# A minibinder on the helical face of a death-on-curing toxin

The binder covers a mostly helical surface of its target, a type II toxin-antitoxin system death-on-curing family toxin from Acidobacteriota. Exposed hydrophobic side chains lie among charged ones, with a short strand along one edge. The 63-residue minibinder meets this surface mainly through its third helix.

Target sequence: MATEEVYYLSYVEAVLRHIELMRLLGETRFGVSDRSLIESALARPQQAARYEGADLIRQAATLCFGMIKNHPWIGGNKRTATTIIDEFLFRNGIELMITIKENIEMVLAVESDRWEQTRSRLGYANIRRKKYDQWFHTFAAL

Starting binder: MTYKEKLMLRFKRVGENVGGLTEEQKAEALRRAAEIIAEVEDDDPSQDVMYQFLIVALRIRAR

Modelled complex:
Amino acid sequence: MATEEVYYLSYVEAVLRHIELMRLLGETRFGVSDRSLIESALARPQQAARYEGADLIRQAATLCFGMIKNHPWIGGNKRTATTIIDEFLFRNGIELMITIKENIEMVLAVESDRWEQTRSRLGYANIRRKKYDQWFHTFAAL
Amino acid sequence: MTYKEKLMLRFKRVGENVGGLTEEQKAEALRRAAEIIAEVEDDDPSQDVMYQFLIVALRIRAR
Repeated sequence: MATEEVYYLSYVEAVLRHIELMRLLGETRFGVSDRSLIESALARPQQAARYEGADLIRQAATLCFGMIKNHPWIGGNKRTATTIIDEFLFRNGIELMITIKENIEMVLAVESDRWEQTRSRLGYANIRRKKYDQWFHTFAAL
Repeated sequence: MTYKEKLMLRFKRVGENVGGLTEEQKAEALRRAAEIIAEVEDDDPSQDVMYQFLIVALRIRAR
């Protein structure tokens, strides 16, 4: 298995996560507002990797940006965005260990375009310590 | 009931509704709920706190 292959979420996966999240939170107003905006946001990570050499953290950030700033969901855009980037990072070997307040600060920084003023990438990706090889081997066996 | 007690009951109810969790995974999610509760302040909006629990539960399911 290639050790550099990045998993990218599909449109269907994103919609299923949105619906599940909104229902579990007890929200009644949710759904897809604009499919092409969702697809555009989901394309941002791979484009950033290809054209900017973006690492996984930068890829997650631009995914989050697309999901918040363009308002592709009827409601719950911020919470859907953070759920989607959490899954994106997790599927790619990174587990975010952030508090409720840090999560809110991250979203507000993205929403306000204070991206460069957020915590350093290391602080943003305050992850559980795990060697890439050990994590990759675990998932490759699936 | 205190705010934290209300949140824990809500965590238990929501955890039963997250599909695809085994009984062991539900128990793990509730143990992680104690970590979330320890950081909650009285003025934290309950939907933000519930959201953090849901992230933890979804991570457990994805393992």

Every structure and every verdict on binding here is computed rather than measured. Each mutant is compared with its parent, the best design up to that point, and a change is carried forward only where stated.

## The binder's arginines

Under R59→Y, predicted affinity for the target drops sharply. In the parent, R59 on helix 3 forms salt bridges with target D86 and E95 and hydrogen-bonds to the backbone of L96. The mutant cannot be placed reliably, probably because a neutral ring cannot replace a guanidinium between carboxylates.

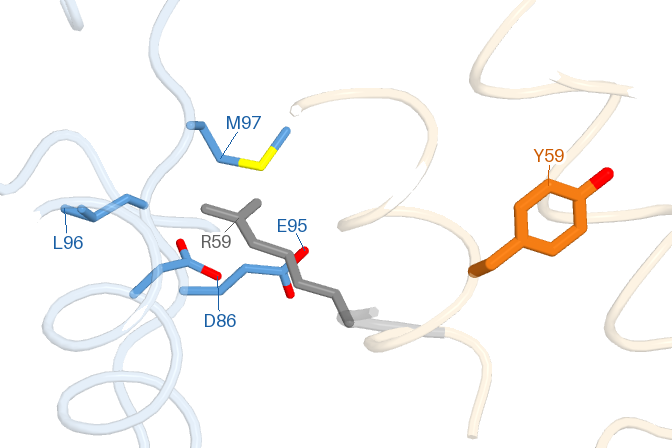
R59→Y laid onto the parent's pose, with the old side chain gray, the new one orange, and target D86, E95, L96 and M97 blue. The close-ups each come from a single predicted structure, whose polar contacts are dashed; the text follows the consensus of the predictions, so the two can differ.

Introduced into this binder, R61→Y is a large setback for predicted binding. R61, also on helix 3, pairs with target E20 while lying close to the like charge of R17. Tyrosine leaves the binding mode uncertain, suggesting that the salt bridge is worth more than the repulsion costs.

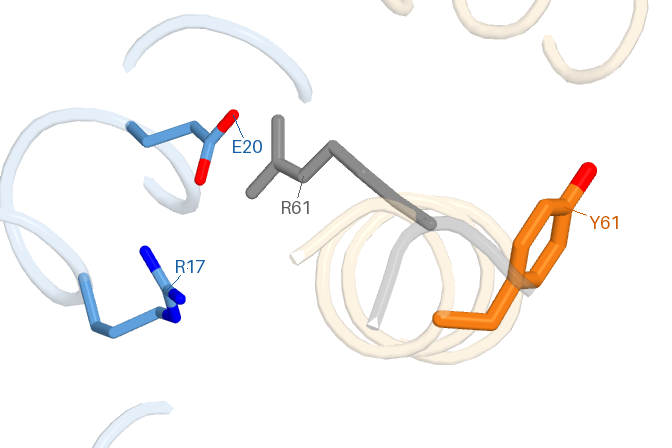
R61→Y laid onto the parent's pose, beside target R17 and E20.

The prediction for R32→Q is affinity-reducing. R32 lies on binder helix 2 with no consistent target contact, and the mutant has no dependable placement. The contacts do not explain this loss.

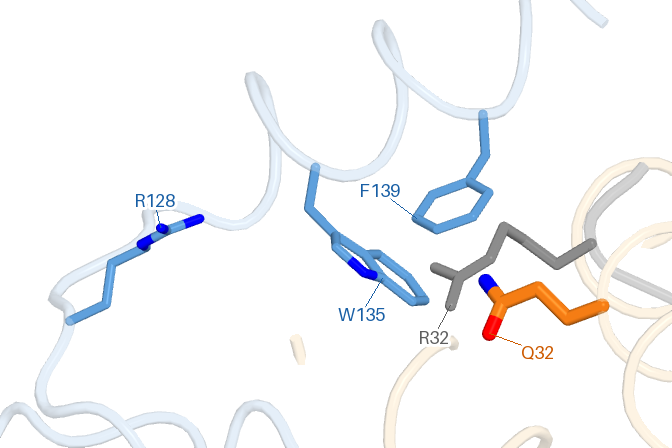
R32→Q, with target R128, W135 and F139.

## The start of helix 3 and the binder's loops

Carrying Q47→N, the binder improves on its parent in predicted binding. Q47 hydrogen-bonds to target E27 and the backbone of L25, whereas the shorter asparagine simply rests against L25. Binder Q52 also loses its hydrogen bond to the backbone of target I100, so the contacts offer no clear reason for the gain. N47 is carried forward.

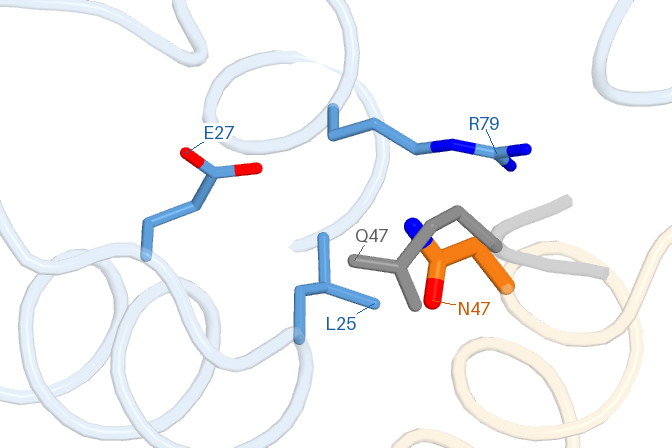
Q47→N, with target L25, E27 and R79.

Under V18→Q, computed affinity falls steeply. In this parent the loop valine only grazes target E20, yet the glutamine mutant has no reliable docking. With so little contact at stake, the cause may lie in the loop's own conformation.

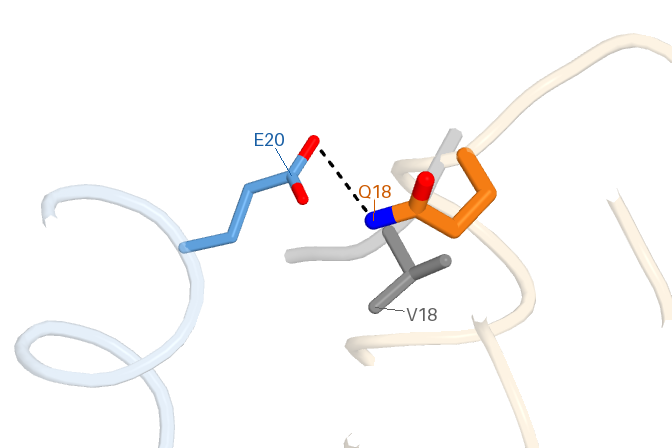
V18→Q, beside target E20.

Introduced into helix 3, D48→W is a major setback for modelled binding. The aspartate forms a salt bridge with target R79, while tryptophan spreads across K78, R79, I104 and V107. Binder Y51 gains packing against target T83, and binder N47 leaves target L25. The broader contact apparently cannot repay the lost charge pair.

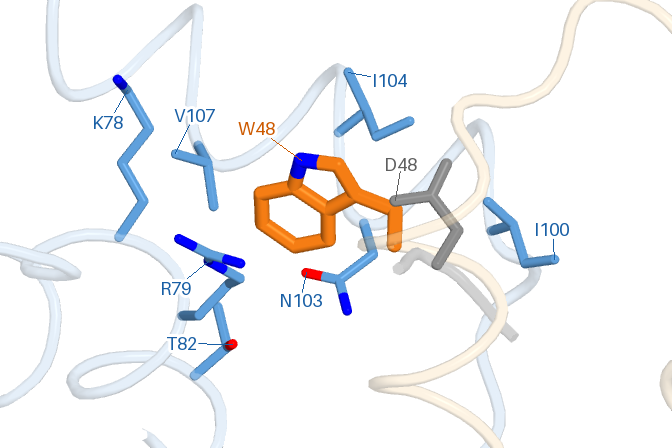
D48→W, among target K78, R79, T82, I100, N103, I104 and V107.

The prediction for Y51→V is strongly affinity-enhancing. This helix 3 tyrosine lies against target L21 and R79 and hydrogen-bonds to T82 and the backbone of T83. Valine gives up those bonds and nestles against R79 and T82. Elsewhere, binder D43 and D44 gain salt bridges to target K101, binder N17 replaces V14 against target L24, and binder I55 loses target T83. The smaller side chain plausibly lets the helix seat so that the acidic loop reaches the lysine. V51 joins N47 in the new parent.

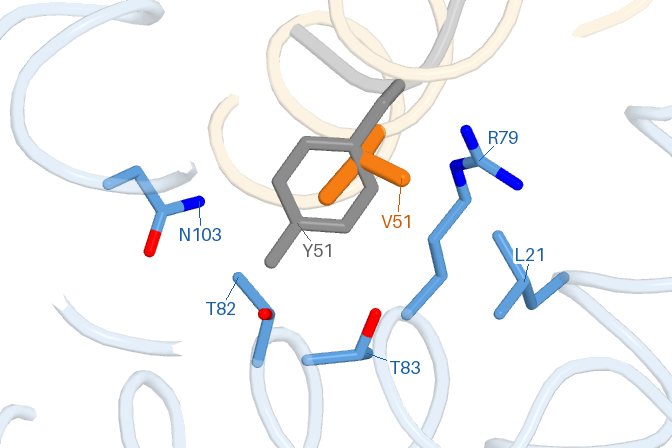
Y51→V, among target L21, R79, T82, T83 and N103.

Carrying N47→F, the binder is greatly impaired in predicted binding. Asparagine touches target L25 and R79, but phenylalanine lies against K101 in a shifted pose. Although binder I55 picks up target T82 and T83, binder E41, D43 and D44 all lose their salt bridges to K101, which is probably the main cost.

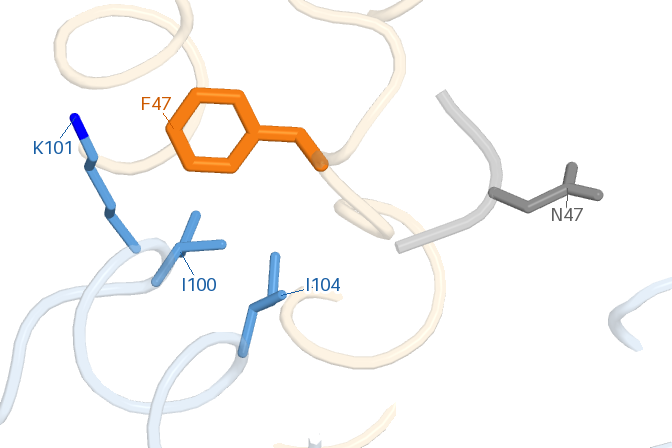
N47→F, with the parent laid onto the new pose near target I100, K101 and I104.

Under V18→R, expected affinity goes far down. The valine's glancing contact with target E20 might suggest room for a salt bridge, but arginine yields no convincing complex. Like glutamine, it may be too polar and flexible for this loop position.

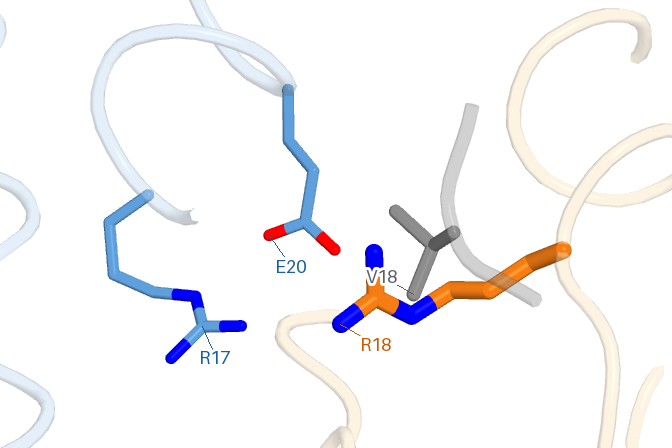
V18→R laid onto the parent's pose, beside target R17 and E20.

Introduced into the acidic loop, E41→I is a severe setback for predicted binding. E41 pairs with target K101, which isoleucine cannot do, and the mutant's position on the target is uncertain. The neighbouring binder aspartates seem unable to compensate.

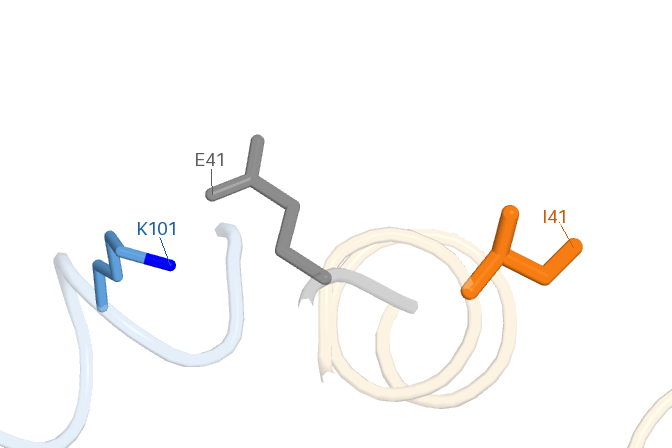
E41→I laid onto the parent's pose, beside target K101.

## Along helix 3 and the helix 1 flank

The computed verdict on A62→I is strongly affinity-reducing. A62, at the end of helix 3, sits against the ring of target F90. No trustworthy pose emerges with isoleucine, perhaps because a space that suits a methyl group cannot take a branched side chain.

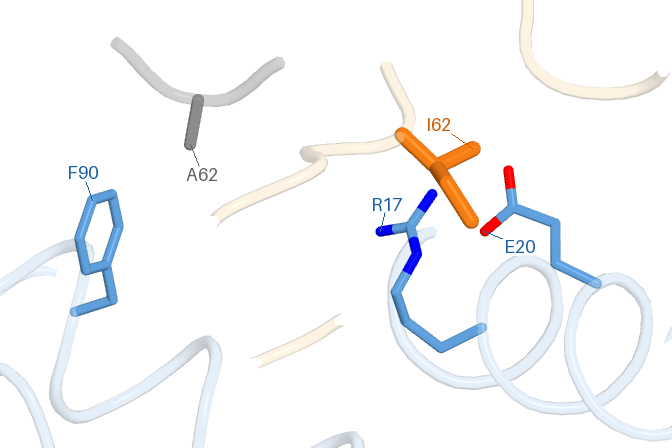
A62→I laid onto the parent's pose, with target R17, E20 and F90.

Carrying Q52→D, the binder is predicted to bind far less well than its parent. Q52 leans on target I100, and the aspartate mutant cannot be docked with confidence. A short carboxylate is probably a poor neighbour for isoleucine, and aspartate also tends to destabilize the middle of a helix.

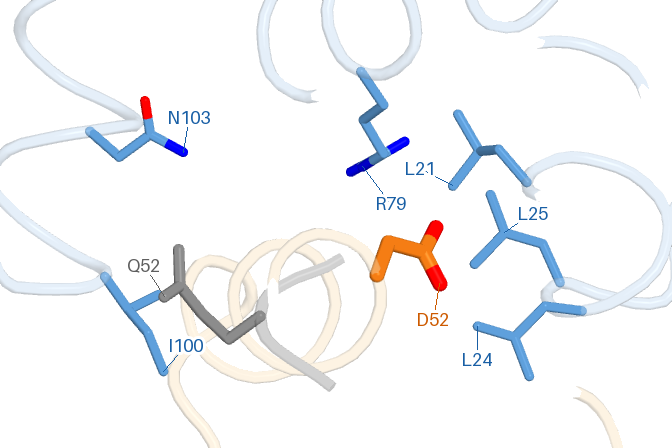
Q52→D laid onto the parent's pose, with target L21, L24, L25, R79, I100 and N103.

Under R61→H, modelled affinity drops a long way. The parent's arginine still pairs with target E20 beside R17, while the mutant has no well-defined placement. Histidine is shorter and mostly uncharged, so this result, like that for tyrosine, points to a need for reach and positive charge.

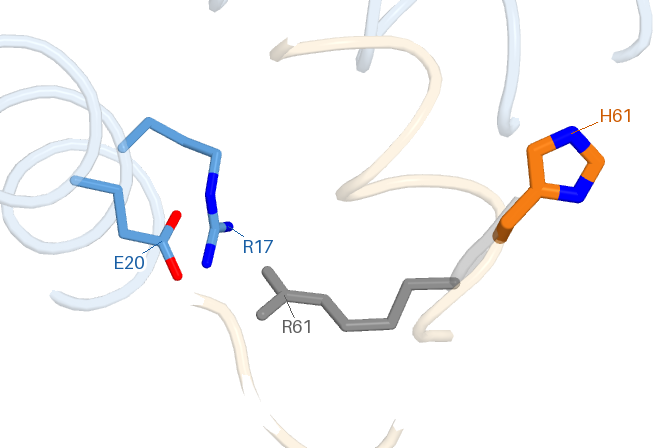
R61→H laid onto the parent's pose, beside target R17 and E20.

Introduced into helix 1, R13→V is a setback for predicted binding. Arginine just brushes target L24, and valine makes no lasting contact. Binder V14 replaces N17 against L24, and binder D43 loses its salt bridge to target K101. The effect looks indirect, possibly arising from that lost pair or valine's weaker helix preference.

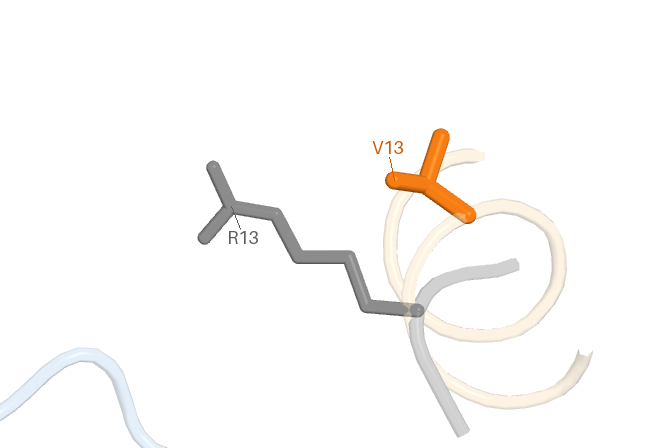
R13→V, with the parent laid onto the new pose and no target residue near enough to draw.

The prediction for V18→Y is roughly affinity-neutral, and the parent stays. Tyrosine skims target E20 much as valine does. The pose moves, binder R10 hydrogen-bonds to the backbone of target L25, and binder V14 takes over from N17 at target L24. Set beside glutamine and arginine, this suggests that the position tolerates bulk if it is largely hydrophobic.

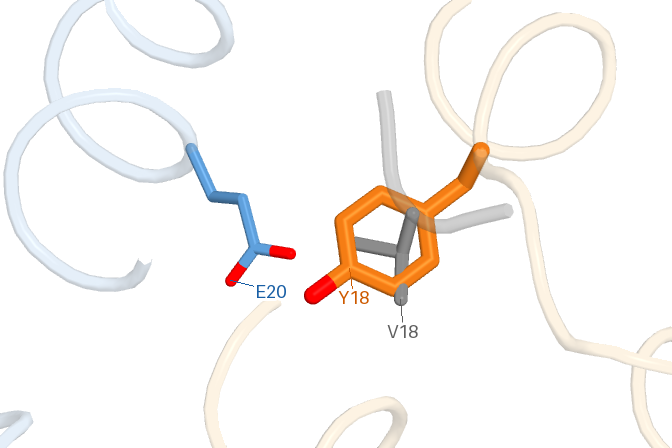
V18→Y, with the parent laid onto the new pose beside target E20.

Carrying L58→F, the binder is improved in predicted binding. From helix 3, leucine reaches only target R17, whereas phenylalanine also meets E20, L24 and T83. Binder R10 gains a hydrogen bond to the backbone of target L25 as binder N47 loses contact with that leucine, and binder V14 and V18 replace N17 and M50 against target L24. The ring probably fills space that leucine leaves open. F58 is carried forward.

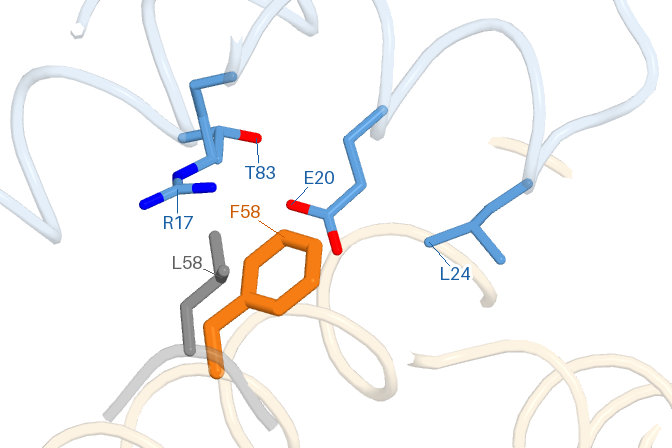
L58→F, among target R17, E20, L24 and T83.

Under V49→W, predicted affinity falls heavily. V49, early in helix 3, rests against target I100, and the tryptophan mutant gives no credible bound arrangement. The indole is likely too large for this contact.

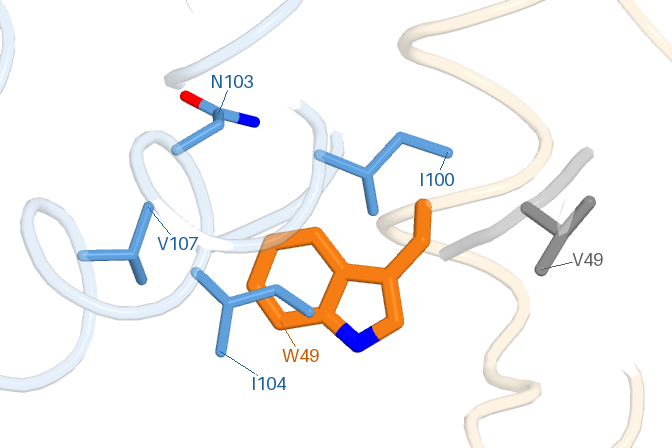
V49→W, with target I100, N103, I104 and V107.

## The interface as a whole

The best design of the series combines Q47→N, Y51→V and L58→F, and ranks far above the start in predicted binding, with a confidently modelled interface.

Final binder: MTYKEKLMLRFKRVGENVGGLTEEQKAEALRRAAEIIAEVEDDDPSNDVMVQFLIVAFRIRAR

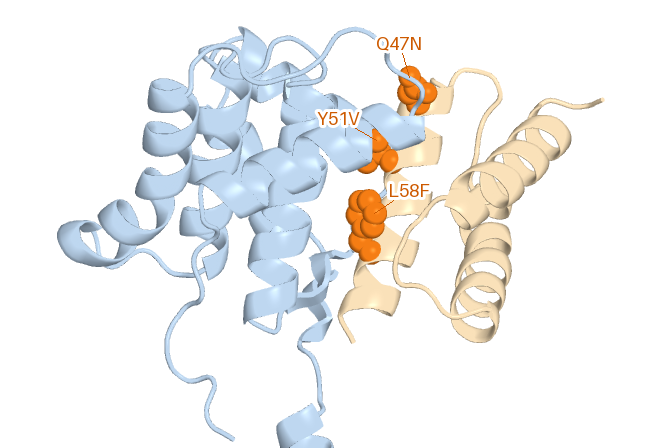
The final complex, with the target pale blue, the binder pale orange, and the side chains that differ from the start as orange spheres.

For this target, the predictions favor a helix whose central side chains are sized to their sites. They prefer valine to tyrosine at binder position 51, against target L25, R79 and T82, and phenylalanine to leucine at 58, among target R17, E20, L24 and T83. Binder V49 and the neutral Q52 cover target I100, and the small A62 meets target F90. Binder L54, V14 and V18 gather around target L24, with position 18 apparently needing hydrophobic character. At binder position 47, a short amide is favored beside target E27 and R79.

Around this core, the predictions favor complementary charges: acidic binder residues at 41, 43 and 44 for target K101, aspartate at 48 for target R79, arginine at 59 for target D86 and E95, and arginine at 61 for target E20. They argue against trading those charge pairs for aromatic or hydrophobic side chains, and against bulk at binder positions 47, 49 and 62, aspartate at 52, or a long polar side chain at 18. They also favor keeping binder R13 and R32, although these make little or no contact with the target.